# Redesigning an antibody Fv against a DUF2795 domain-containing protein

Target, DUF2795 domain-containing protein from Streptosporangiales: MAVVDPIRVEDALTRFPYPGRREQLQDHARRTGAGDDVVAALGAIPSGVYRSSAEVMRAVADDSDPDVP

Starting antibody Fv, VH and VL, each numbered sequentially along its own chain: VH: QVQLVQSGAEVKKPGSSVKVSCKASGGSIRIYRISWVRQAPGQGLEWMGWIFSILGATNYAQKFQGRVIITADESSNTAYMELNSLKSEDTAVYYCAKSMNKRVRNVIILTSQALDIWGQGTMVTVSS VL: DIVLTQTPLSLPVSLGDQASISCRSSQSLERFFGLQLLHWYLQKPGQSPKLLIYKASKRFSGVPDRFSGSGSGTDFTLKISRVEAEDLGVYFCSQDYYNSPRTFGAGTKLELK

Predicted structure:
């Protein structure tokens, strides 16, 4: 069980060449040396094309559902 | 359902210590960030600190640094707040509360620290 | 520390009124272009606080839709479209901005005229 602060996800996407798909974001994070936890957090966002880091970070940080045990 | 149940009211003398417990049910305290918040009679809310057991981390408000100790026992699913060197101005209701988090498979994402579940409160009265 | 200033501190109402409560932050609470790290709690007489609104505008589970939150950056508002007796109590805003100590506003007491 890993804990991810969204800022670590943001740091892992530095210089990503937008636009990109979820899988490309994950690959970039791996190449920048991000941990498996950051890569997994990126895998949790909806599939599709992301046009900026802001759009990605809103998807990562979206907490529209209550905490589930 | 997640619930937080706190220990009972306490009456203490100045200079002594109090240790308030906060038992979780319906979920593991290991994966919750537990905050302690107090409220003096007729006053607002004052954050004291938090513990996040999965990270092995604590954080204390500067006002309480050196007087407060926040711990957790994962085997009993219970968090504790100990306040030392009590003064009359420490008379308050002490609450534990857990932060919201987003869980996706084996990852917890710290998207918001809003306090979604609160204990019932523990009145601590400090008088001579 | 981030200071949250609530206005008014006391809000007398009649049942059925619309109520509006302001929370102003000493610095922006925005993260990731639109994520607002401000939350609203209600403490009814004799009870522990309960979460109403998180991330400025999201209603917590079980909160009636007469409660709504809005705002961004430094200025936030909680509105109650039709006040009911069960809504009386003290409303607190709170922030959990990244790496800052958590703080609360002083509270707004919603009470009958």
């Amino acid at each position: 069980m890993a804990v991810v602060d969204p800022i670590r996800v943001e740091d892992a996407l530095t210089r990503f060449p937008y636009p990109g798909r979820r899988e490309q974001l994950q690959d970039h994070a791996r190449r920048t040396g991000a941990g498996d936890d950051v890569v997994a957090a990126l895998g949790a966002i909806p599939s599709g094309v992301y046009r900026s880091s802001a759009e990605v970070m809103r998807a990562v940080a979206d907490d529209s559902d209550p905490d589930v045990p | 359902q997640v619930q937080l149940v706190q220990s009972g009211a306490e009456v203490k003398k100045p200079g002594s210590s109090v240790k308030v417990s906060c038992k979780a049910s319906g979920g593991s305290i290991r994966i919750y960030r537990i905050s302690w918040v107090r409220q003096a009679p007729g006053q607002g809310l004052e954050w004291m600190g938090w513990i996040f057991s999965i990270l092995g981390a604590t954080n204390y408000a500067q006002k309480f640094q050196g007087r407060v100790i926040i711990t957790a026992d994962e085997s009993s699913n219970t968090a504790y707040m100990e306040l030392n060197s009590l003064k009359s101005e420490d008379t308050a209701v002490y609450y534990c509360a857990k932060s919201m988090n987003k869980r996706v498979r084996n990852v917890i994402i710290l998207t918001s620290q809003a306090l979604d579940i609160w204990g019932q409160g523990t009145m601590v009265t400090v008088s001579s | 520390d981030i200071v949250l200033t609530q206005t008014p501190l006391s809000l007398p109402v009649s049942l059925g009124d619309q109520a509006s409560i302001s929370c102003r932050s000493s610095q922006s609470l925005e993260r990731f272009f639109g994520l607002q790290l401000l939350h609203w709690y209600l403490q009814k007489p004799g009870q522990s606080p309960k979460l109403l609104i998180y991330k400025a505008s999201k209603r917590f589970s079980g909160v009636p839709d007469r409660f709504s939150g809005s705002g961004s950056g430094t200025d936030f508002t909680l509105k109650i479209s039709r006040v009911e007796a069960e809504d009386l109590g003290v409303y607190f805003c709170s922030q959990d901005y990244y790496n800052s100590p958590r703080t609360f506003g002083a509270g707004t007491k919603l009470e009958l005229k």

The structures and binding effects described here are computed, not measured; they are plausible, but they remain predictions.

## VH L110I with VL K55F

This mutant joins a substitution in CDR-H3, L110I, to one in CDR-L2, K55F. Its predicted affinity is about the same as the parent's, so the parent stays. In the parent, VH L110 rests against target V3 and D5 and pairs backbone to backbone with V4, while VL K55 hydrogen-bonds to the backbone of target A61 and lies against D63. The mutant's modelled pose is too uncertain to say what replaces these contacts. L110I is a mild change, one aliphatic side chain for another; K55F is a bigger one, trading a positive charge for an aromatic ring. The near-tie has no clear structural explanation.

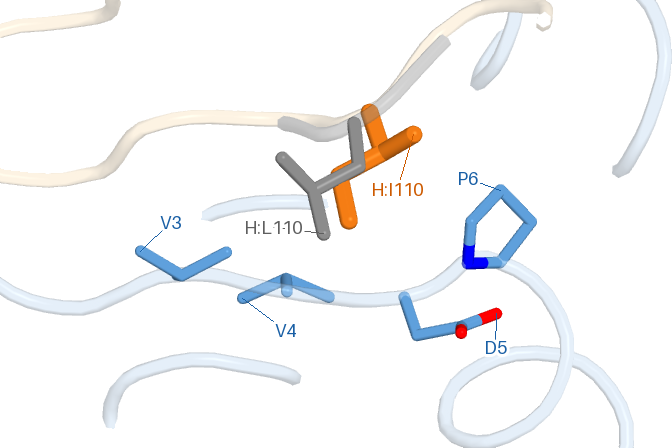
Close-up of VH L110I, with the old side chain in gray, the new one in orange and target residues V3, V4, D5 and P6 in blue. These views use one predicted model apiece and draw its polar contacts as dashes; only those that persist from model to model count as bonds in the text.

## VH N101H with VL F32L

Here CDR-H3 takes N101H and CDR-L1 takes F32L. Predicted affinity is again roughly level with the parent's, and neither substitution is kept. VH N101 has only a slight contact with target D67, and H101 adds little more than a light touch on V68. The larger change is in VL: F32 lies across target P6, E10, M57 and A61, whereas the smaller L32 reaches only I7 and E10. Neighboring VL F33 gains contact with S53 but loses its backbone hydrogen bond to R58. Leucine is still hydrophobic, which may be why the smaller footprint costs so little in the prediction.

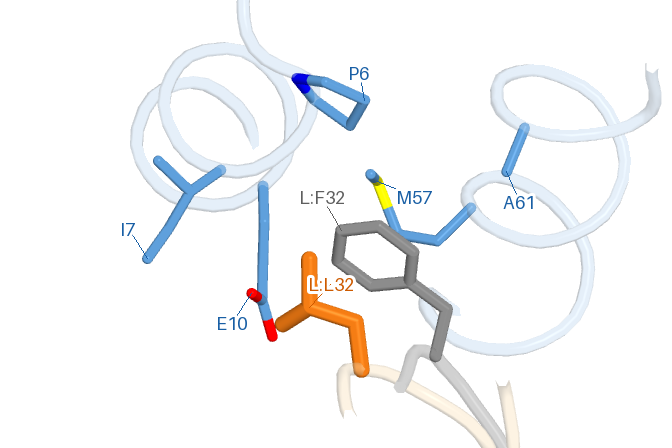
Close-up of VL F32L, with target residues P6, I7, E10, M57 and A61.

## VH V107I

V107I is a single substitution in CDR-H3, and the mutant is a better predicted binder than the parent. It becomes the new parent, carrying I107 forward. V107 packs against target V4; I107 turns to A40 instead, and VH R103 loses its contact with M1 along the way. Isoleucine is slightly larger than valine and just as nonpolar, so the likely benefit is a fuller hydrophobic contact with the small alanine surface. Because nothing else changes in sequence, the predicted gain belongs to this substitution.

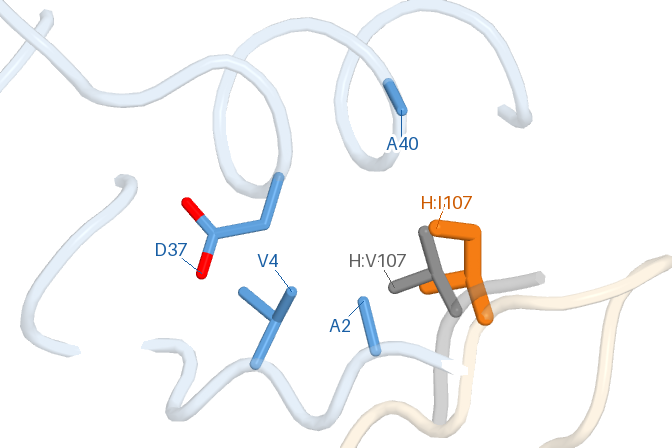
Close-up of VH V107I, with target residues A2, V4, D37 and A40.

## VH L55V/N106L

Both substitutions are in VH: L55V in CDR-H2 and N106L in CDR-H3. The mutant is a poorer predicted binder, and the parent is retained. L55 packs on target V3, and N106 pairs with A2 through backbone hydrogen bonding. No reliable arrangement emerges for the mutant, so the fate of either contact is unknown. Valine is smaller than leucine and may fill the space beside V3 less well, but the pair does not show which substitution is responsible.

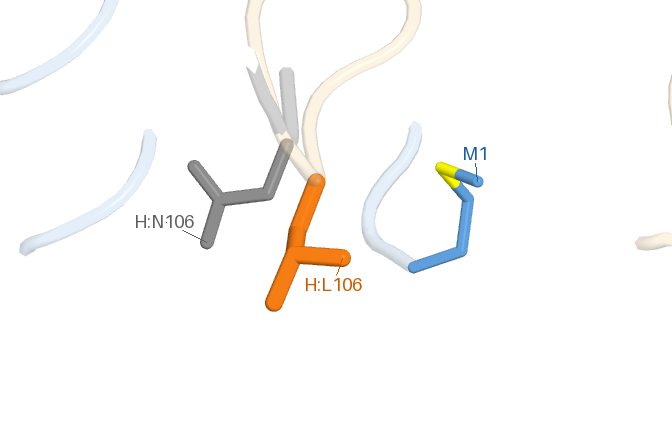
Close-up of VH N106L, with target residue M1.

## VH M100R with VL F33S

M100R alters CDR-H3 and F33S alters CDR-L1. Predicted affinity is far higher, and both substitutions pass into the new parent. M100 makes only slight contact with target D63 and P66. R100 forms a salt bridge with D63 and also hydrogen-bonds to that residue's backbone. In VL, the small, polar S33 keeps the contact with A54 that F33 had. Placing a positive charge beside an acidic residue is the most evident source of the improvement, though the two substitutions are never separated, and S33 may contribute as well.

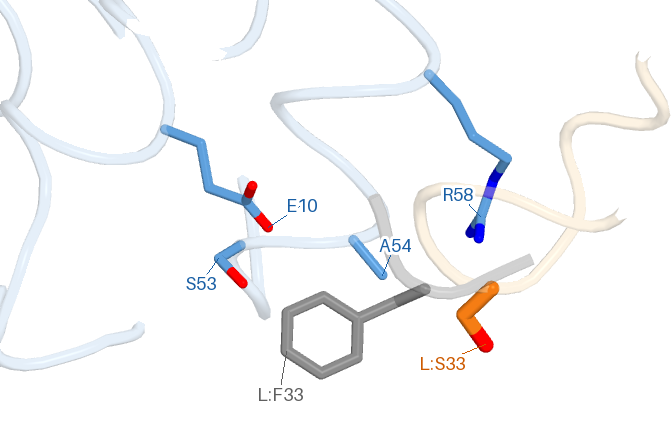
Close-up of VL F33S, with target residues E10, S53, A54 and R58.

## VH I109M with VL K58L

The substitutions are I109M in CDR-H3 and K58L in CDR-L2. Together they give lower predicted affinity, and the parent remains in place. I109 packs on target A41; M109 spreads further, over V4, P6, A41 and V60. K58 sits lightly near D62 and S64, and L58 has no steady contact. VH K102 also loses a hydrogen bond to the backbone of V60. Exchanging a lysine for a neutral side chain near acidic D62 may be unfavorable, but the contacts do not settle which substitution matters more. The wider reach of M109 is evidently not enough to offset the loss.

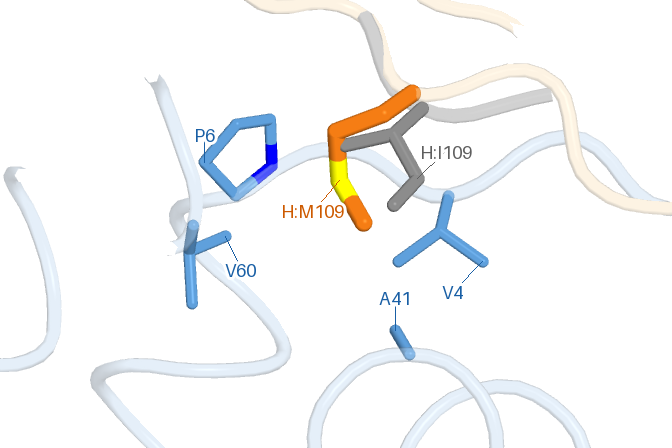
Close-up of VH I109M, with target residues V4, P6, A41 and V60.

## VH L55F with VL F32T

This mutant combines L55F in CDR-H2 with F32T in CDR-L1. It is a far poorer predicted binder, and the parent stands. F55 still packs on target V3, as L55 does. VL F32 covers P6, E10 and M57, while T32 gives up that packing for hydrogen bonds to E10. S33 picks up a backbone hydrogen bond to E10 and contact with M57, but VH I54 leaves M1 and VL K55 loses its salt bridge with D63. A small polar side chain probably cannot replace the hydrophobic cover of F32, though L55F may also do harm.

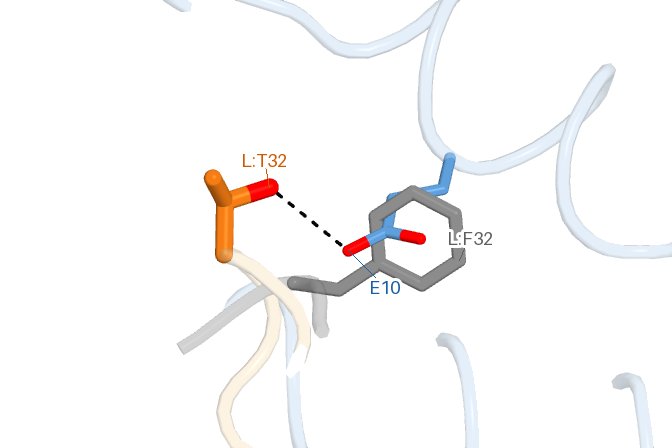
Close-up of VL F32T, with the old binder laid onto the new pose and target residue E10.

## VL L35I/Y97N

Both substitutions are in VL, L35I in CDR-L1 and Y97N in CDR-L3. Predicted affinity is higher, and both are carried into the new parent. The direct contacts hardly explain it: L35 and I35 alike pack on target A61, and position 97 has no steady target contact with either residue. Nearby, S33 gains a side-chain hydrogen bond to E10 while F32 moves off that residue. The improvement may therefore be indirect, and its source within the pair is unresolved.

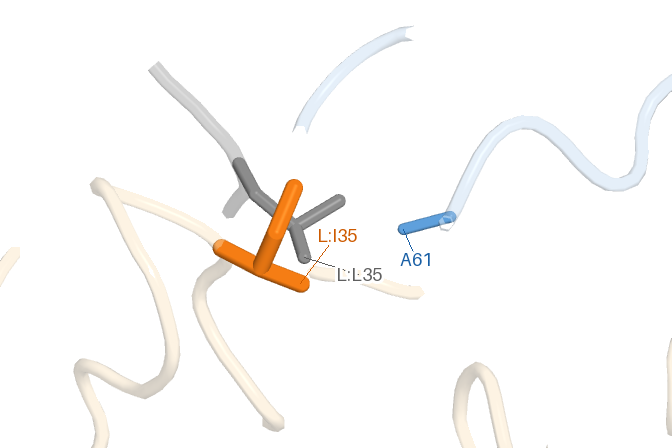
Close-up of VL L35I, with target residue A61.

## VH F52K/I54P

CDR-H2 takes two substitutions, F52K and I54P. The result is a far poorer predicted binder, and the parent is kept. F52 packs on target V3 and I54 on both M1 and V3. K52 instead forms a salt bridge with D5, and P54 has no steady contact. New interactions appear elsewhere, including a salt bridge from VH R33 to D5, but L55 leaves V3, I109 leaves A41 and VL R31 loses its own salt bridge with D5. The likely lesson is that added charge pairing does not make up for a lost hydrophobic patch.

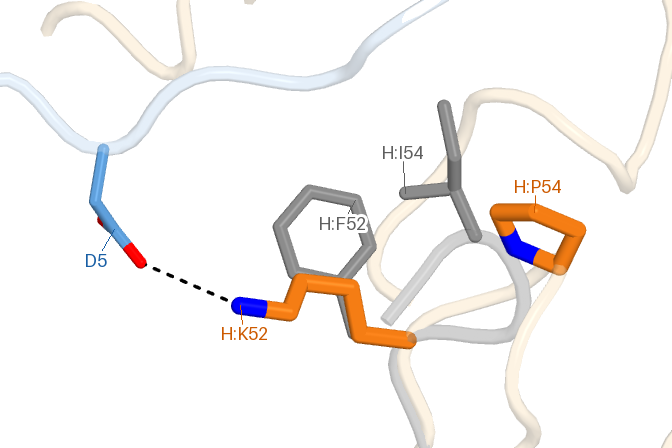
Close-up of VH F52K/I54P, with the old binder laid onto the new pose and target residue D5.

## VH K98L/R103M

K98L and R103M both fall in CDR-H3. Predicted affinity is far lower, and neither is adopted. Position 98 has no steady target contact before or after. R103 grazes M1 and V68, whereas M103 packs more firmly on M1 and P69. The notable loss is at R100, whose salt bridge and hydrogen bond to D63 both disappear; I109 also leaves A41. Losing that charge pairing probably outweighs the new contacts of M103, but which substitution disturbs R100 is unclear.

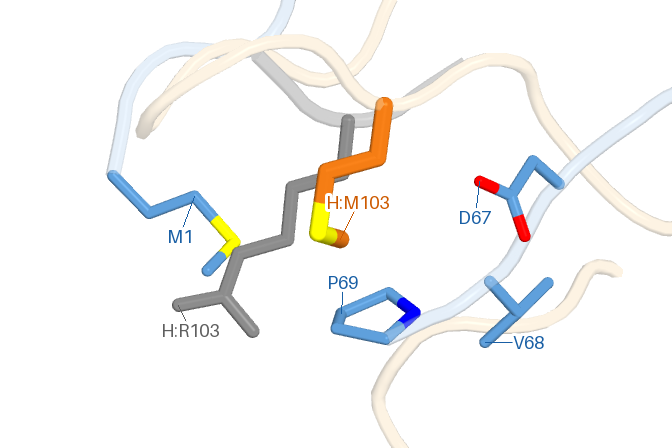
Close-up of VH R103M, with target residues M1, D67, V68 and P69.

## VH R100P with VL I35A

R100P in CDR-H3 is paired with I35A in CDR-L1. This mutant is a far poorer predicted binder than the parent, which stays. R100 holds target D63 by a salt bridge and a backbone-directed hydrogen bond; P100 has no steady contact. I35 packs on A61, and the smaller A35 does not. The whole pose shifts, and K102 loses hydrogen bonds to the backbones of A59 and D62. Proline cannot supply the positive charge that D63 attracts, a probable cause, although I35A may add to the loss.

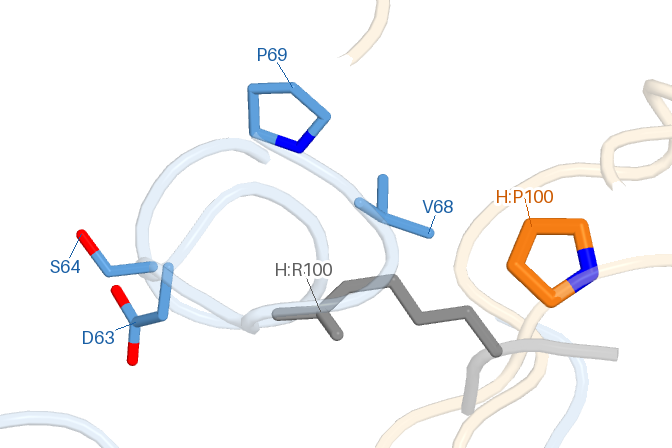
Close-up of VH R100P, with target residues D63, S64, V68 and P69.

## VH L55H/K102R

L55H lies in CDR-H2 and K102R in CDR-H3. Predicted affinity falls far below the parent's, and both are dropped. L55 packs on target V3, while H55 only brushes it. K102 hydrogen-bonds to the backbones of A59, V60 and D62; R102 keeps only the one to D62. VL R31 also swaps its salt bridge from D5 to E10. Histidine is more polar than leucine and likely suits V3 less well, while R102 shows that preserving positive charge does not preserve lysine's contacts. The two effects cannot be told apart.

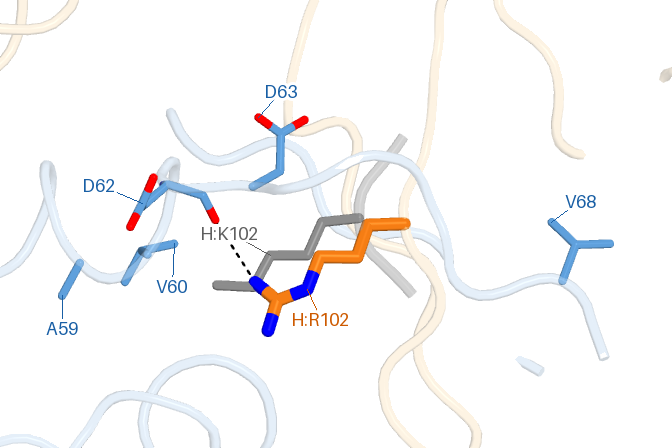
Close-up of VH K102R, with target residues A59, V60, D62, D63 and V68.

## VH L110Y

L110Y stands alone in CDR-H3, and it makes a far poorer predicted binder. The parent keeps L110. Y110 still packs on target V3 and adds D5, but the backbone pairing with V4 is gone. Next to it, T111 gives up its hydrogen bond and packing at D63 for contacts with P6 and the backbone of A61, and VL R31 loses its salt bridge with D5. The bulk of tyrosine is probably poorly accommodated here, so this large predicted loss can be assigned to a single substitution.

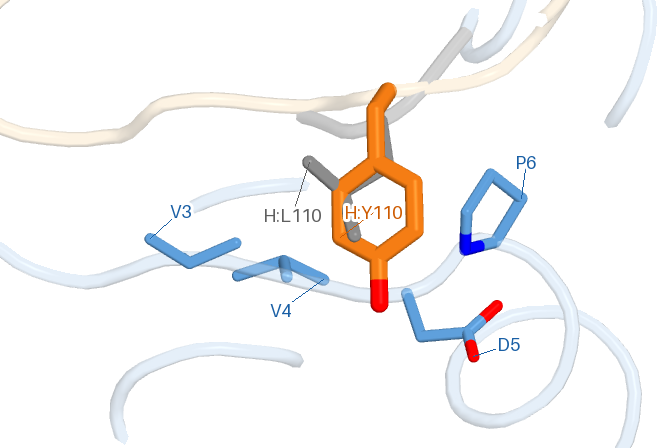
Close-up of VH L110Y, with target residues V3, V4, D5 and P6.

## VH L55F/R100Y

CDR-H2 receives L55F and CDR-H3 receives R100Y. The mutant is a far poorer predicted binder, leaving the parent unchanged. In the parent, L55 packs on target V3 and R100 forms its salt bridge and hydrogen bond with D63. The new pose cannot be modelled with confidence, so replacement contacts cannot be described. Tyrosine lacks arginine's positive charge, which offers a reasonable explanation beside D63, but L55F is present too.

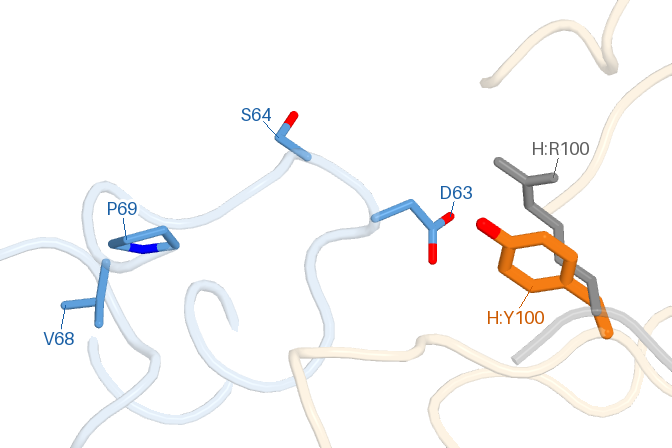
Close-up of VH R100Y, with target residues D63, S64, V68 and P69.

## VH I108G with VL Y54E

I108G changes CDR-H3, and Y54E changes a VL framework residue beside the binding site. Predicted affinity is far lower, and the parent is retained. I108 packs on target M1 and V3 and pairs through its backbone with A2 and V4; Y54 lies lightly against D63 and S64. The mutant's pose is not dependable enough for a contact comparison. Glycine has no side chain to cover M1 and V3, and glutamate brings negative charge near acidic D63, so either substitution could plausibly contribute.

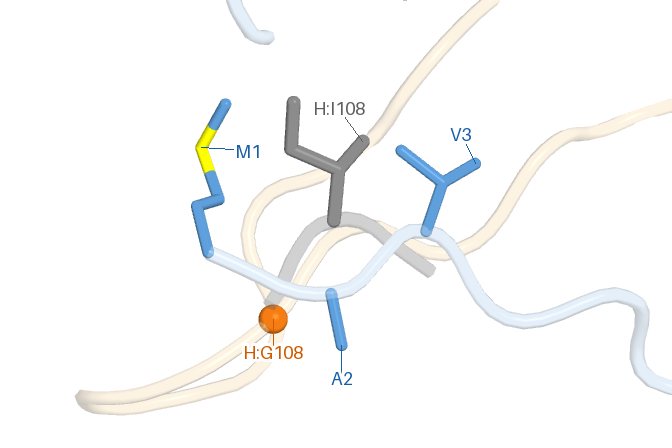
Close-up of VH I108G, with target residues M1, A2 and V3.

## VH N106W

This mutant has one substitution, N106W in CDR-H3. Predicted affinity is essentially unchanged, and N106 stays. W106 retains the backbone pairing with target A2 and adds broad packing on A2, D36, D37 and A40. R103 also gains contact with M1, but VL R31 loses its salt bridge with D5. That loss may cancel the benefit of the large aromatic surface; more contact does not in itself mean a better prediction.

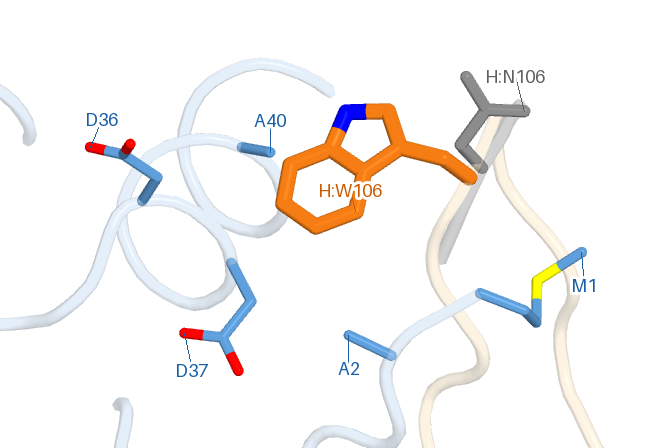
Close-up of VH N106W, with target residues M1, A2, D36, D37 and A40.

## VH R103L with VL F32M

R103L in CDR-H3 is combined with F32M in CDR-L1. The mutant is a better predicted binder, and both substitutions enter the new parent. R103 only grazes target M1 and V68, while L103 packs on both. M32 keeps the contacts of F32 with P6 and M57. L110 gains contact with D5, and VL I35 leaves A61. Nonpolar L103 is a natural match for M1 and V68, but the gain cannot be credited to it alone.

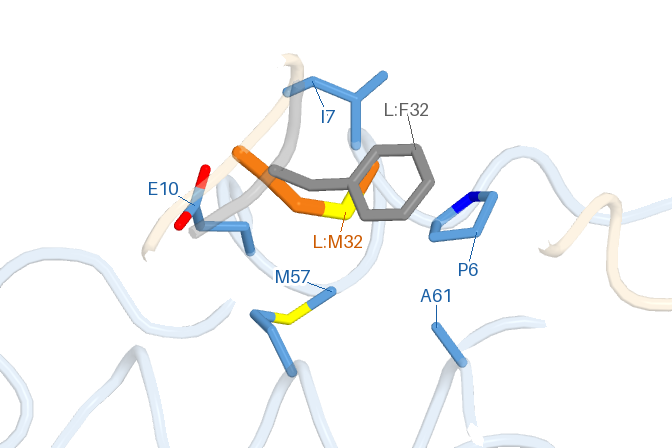
Close-up of VL F32M, with target residues P6, I7, E10, M57 and A61.

## VH L103K

L103K revisits the same CDR-H3 position by itself. Its predicted affinity is about equal to the parent's, so L103 remains. K103 still packs on target M1 but exchanges V68 for P69, and VL M32 gains contact with I7. The long carbon chain of lysine can probably stand in for leucine against M1, so this edge of the interface appears tolerant of either side chain.

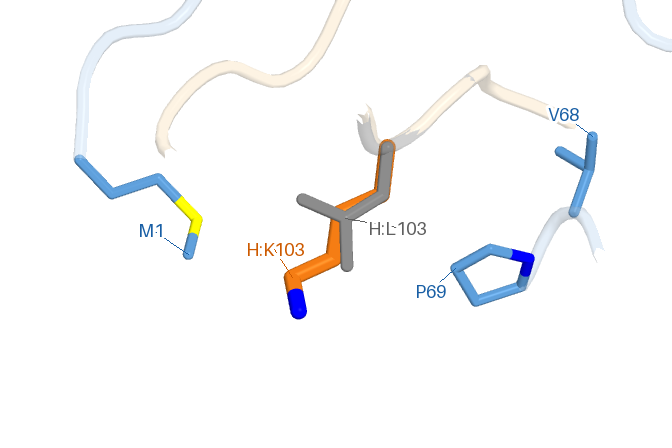
Close-up of VH L103K, with target residues M1, V68 and P69.

## The resulting design

The overall best carries VH M100R/R103L/V107I and VL F32M/F33S/L35I/Y97N. Its predicted affinity is far higher than that of the starting design, with a confidently modelled interface.

Final design, VH and VL: VH: QVQLVQSGAEVKKPGSSVKVSCKASGGSIRIYRISWVRQAPGQGLEWMGWIFSILGATNYAQKFQGRVIITADESSNTAYMELNSLKSEDTAVYYCAKSRNKLVRNIIILTSQALDIWGQGTMVTVSS VL: DIVLTQTPLSLPVSLGDQASISCRSSQSLERMSGIQLLHWYLQKPGQSPKLLIYKASKRFSGVPDRFSGSGSGTDFTLKISRVEAEDLGVYFCSQDNYNSPRTFGAGTKLELK

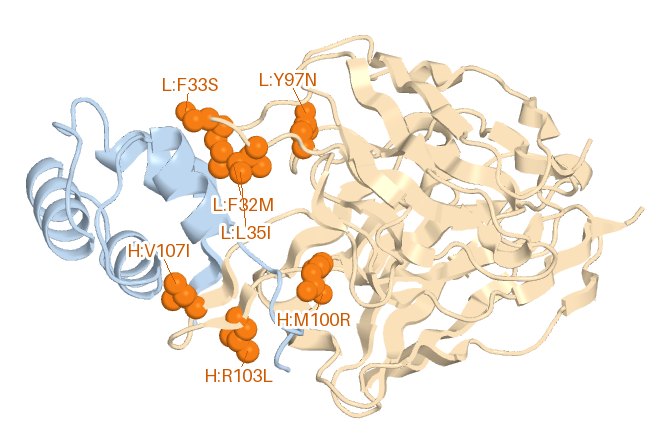
The whole final complex, with the target in pale blue, the binder in pale orange and the side chains that differ from the start as orange spheres.

## What this target wants from a binder

The predictions favor a hydrophobic VH surface against the target's first few residues. In the final model, F52, I54 and L55 cover M1 and V3, while I108 and L110 pack there and pair through their backbones with V4. At 110, tyrosine alone is strongly disfavored, while isoleucine appears tolerable in a paired test. Every replacement tried at 55 accompanies a loss, but always alongside another substitution. I107 is the clearest small improvement to keep, set against V4, A40 and A41.

The second need is positive charge facing the acidic stretch around D62 and D63. R100 is the leading feature: its arrival accompanies a large predicted gain, and both replacements accompany large losses, though always in pairs. K102 reaches nearby backbone, and VL K55 also engages D63. Glutamate at VL 54 looks risky for the same reason of charge.

In CDR-L1, position 32 favors a nonpolar side chain over P6 and M57, with methionine in the best design and threonine in a much poorer one. S33 beside E10 and I35 beside M57 complete this side, though their separate contributions are unproven. VH 103 and 106 look more permissive, since lysine at 103 and tryptophan at 106 each leave the prediction nearly unchanged.

What to avoid, then, is polarity or lost bulk where the binder meets M1 and V3, loss of positive charge at D63, and counting contacts as if each were a gain. Whether any of these designs truly binds remains unknown.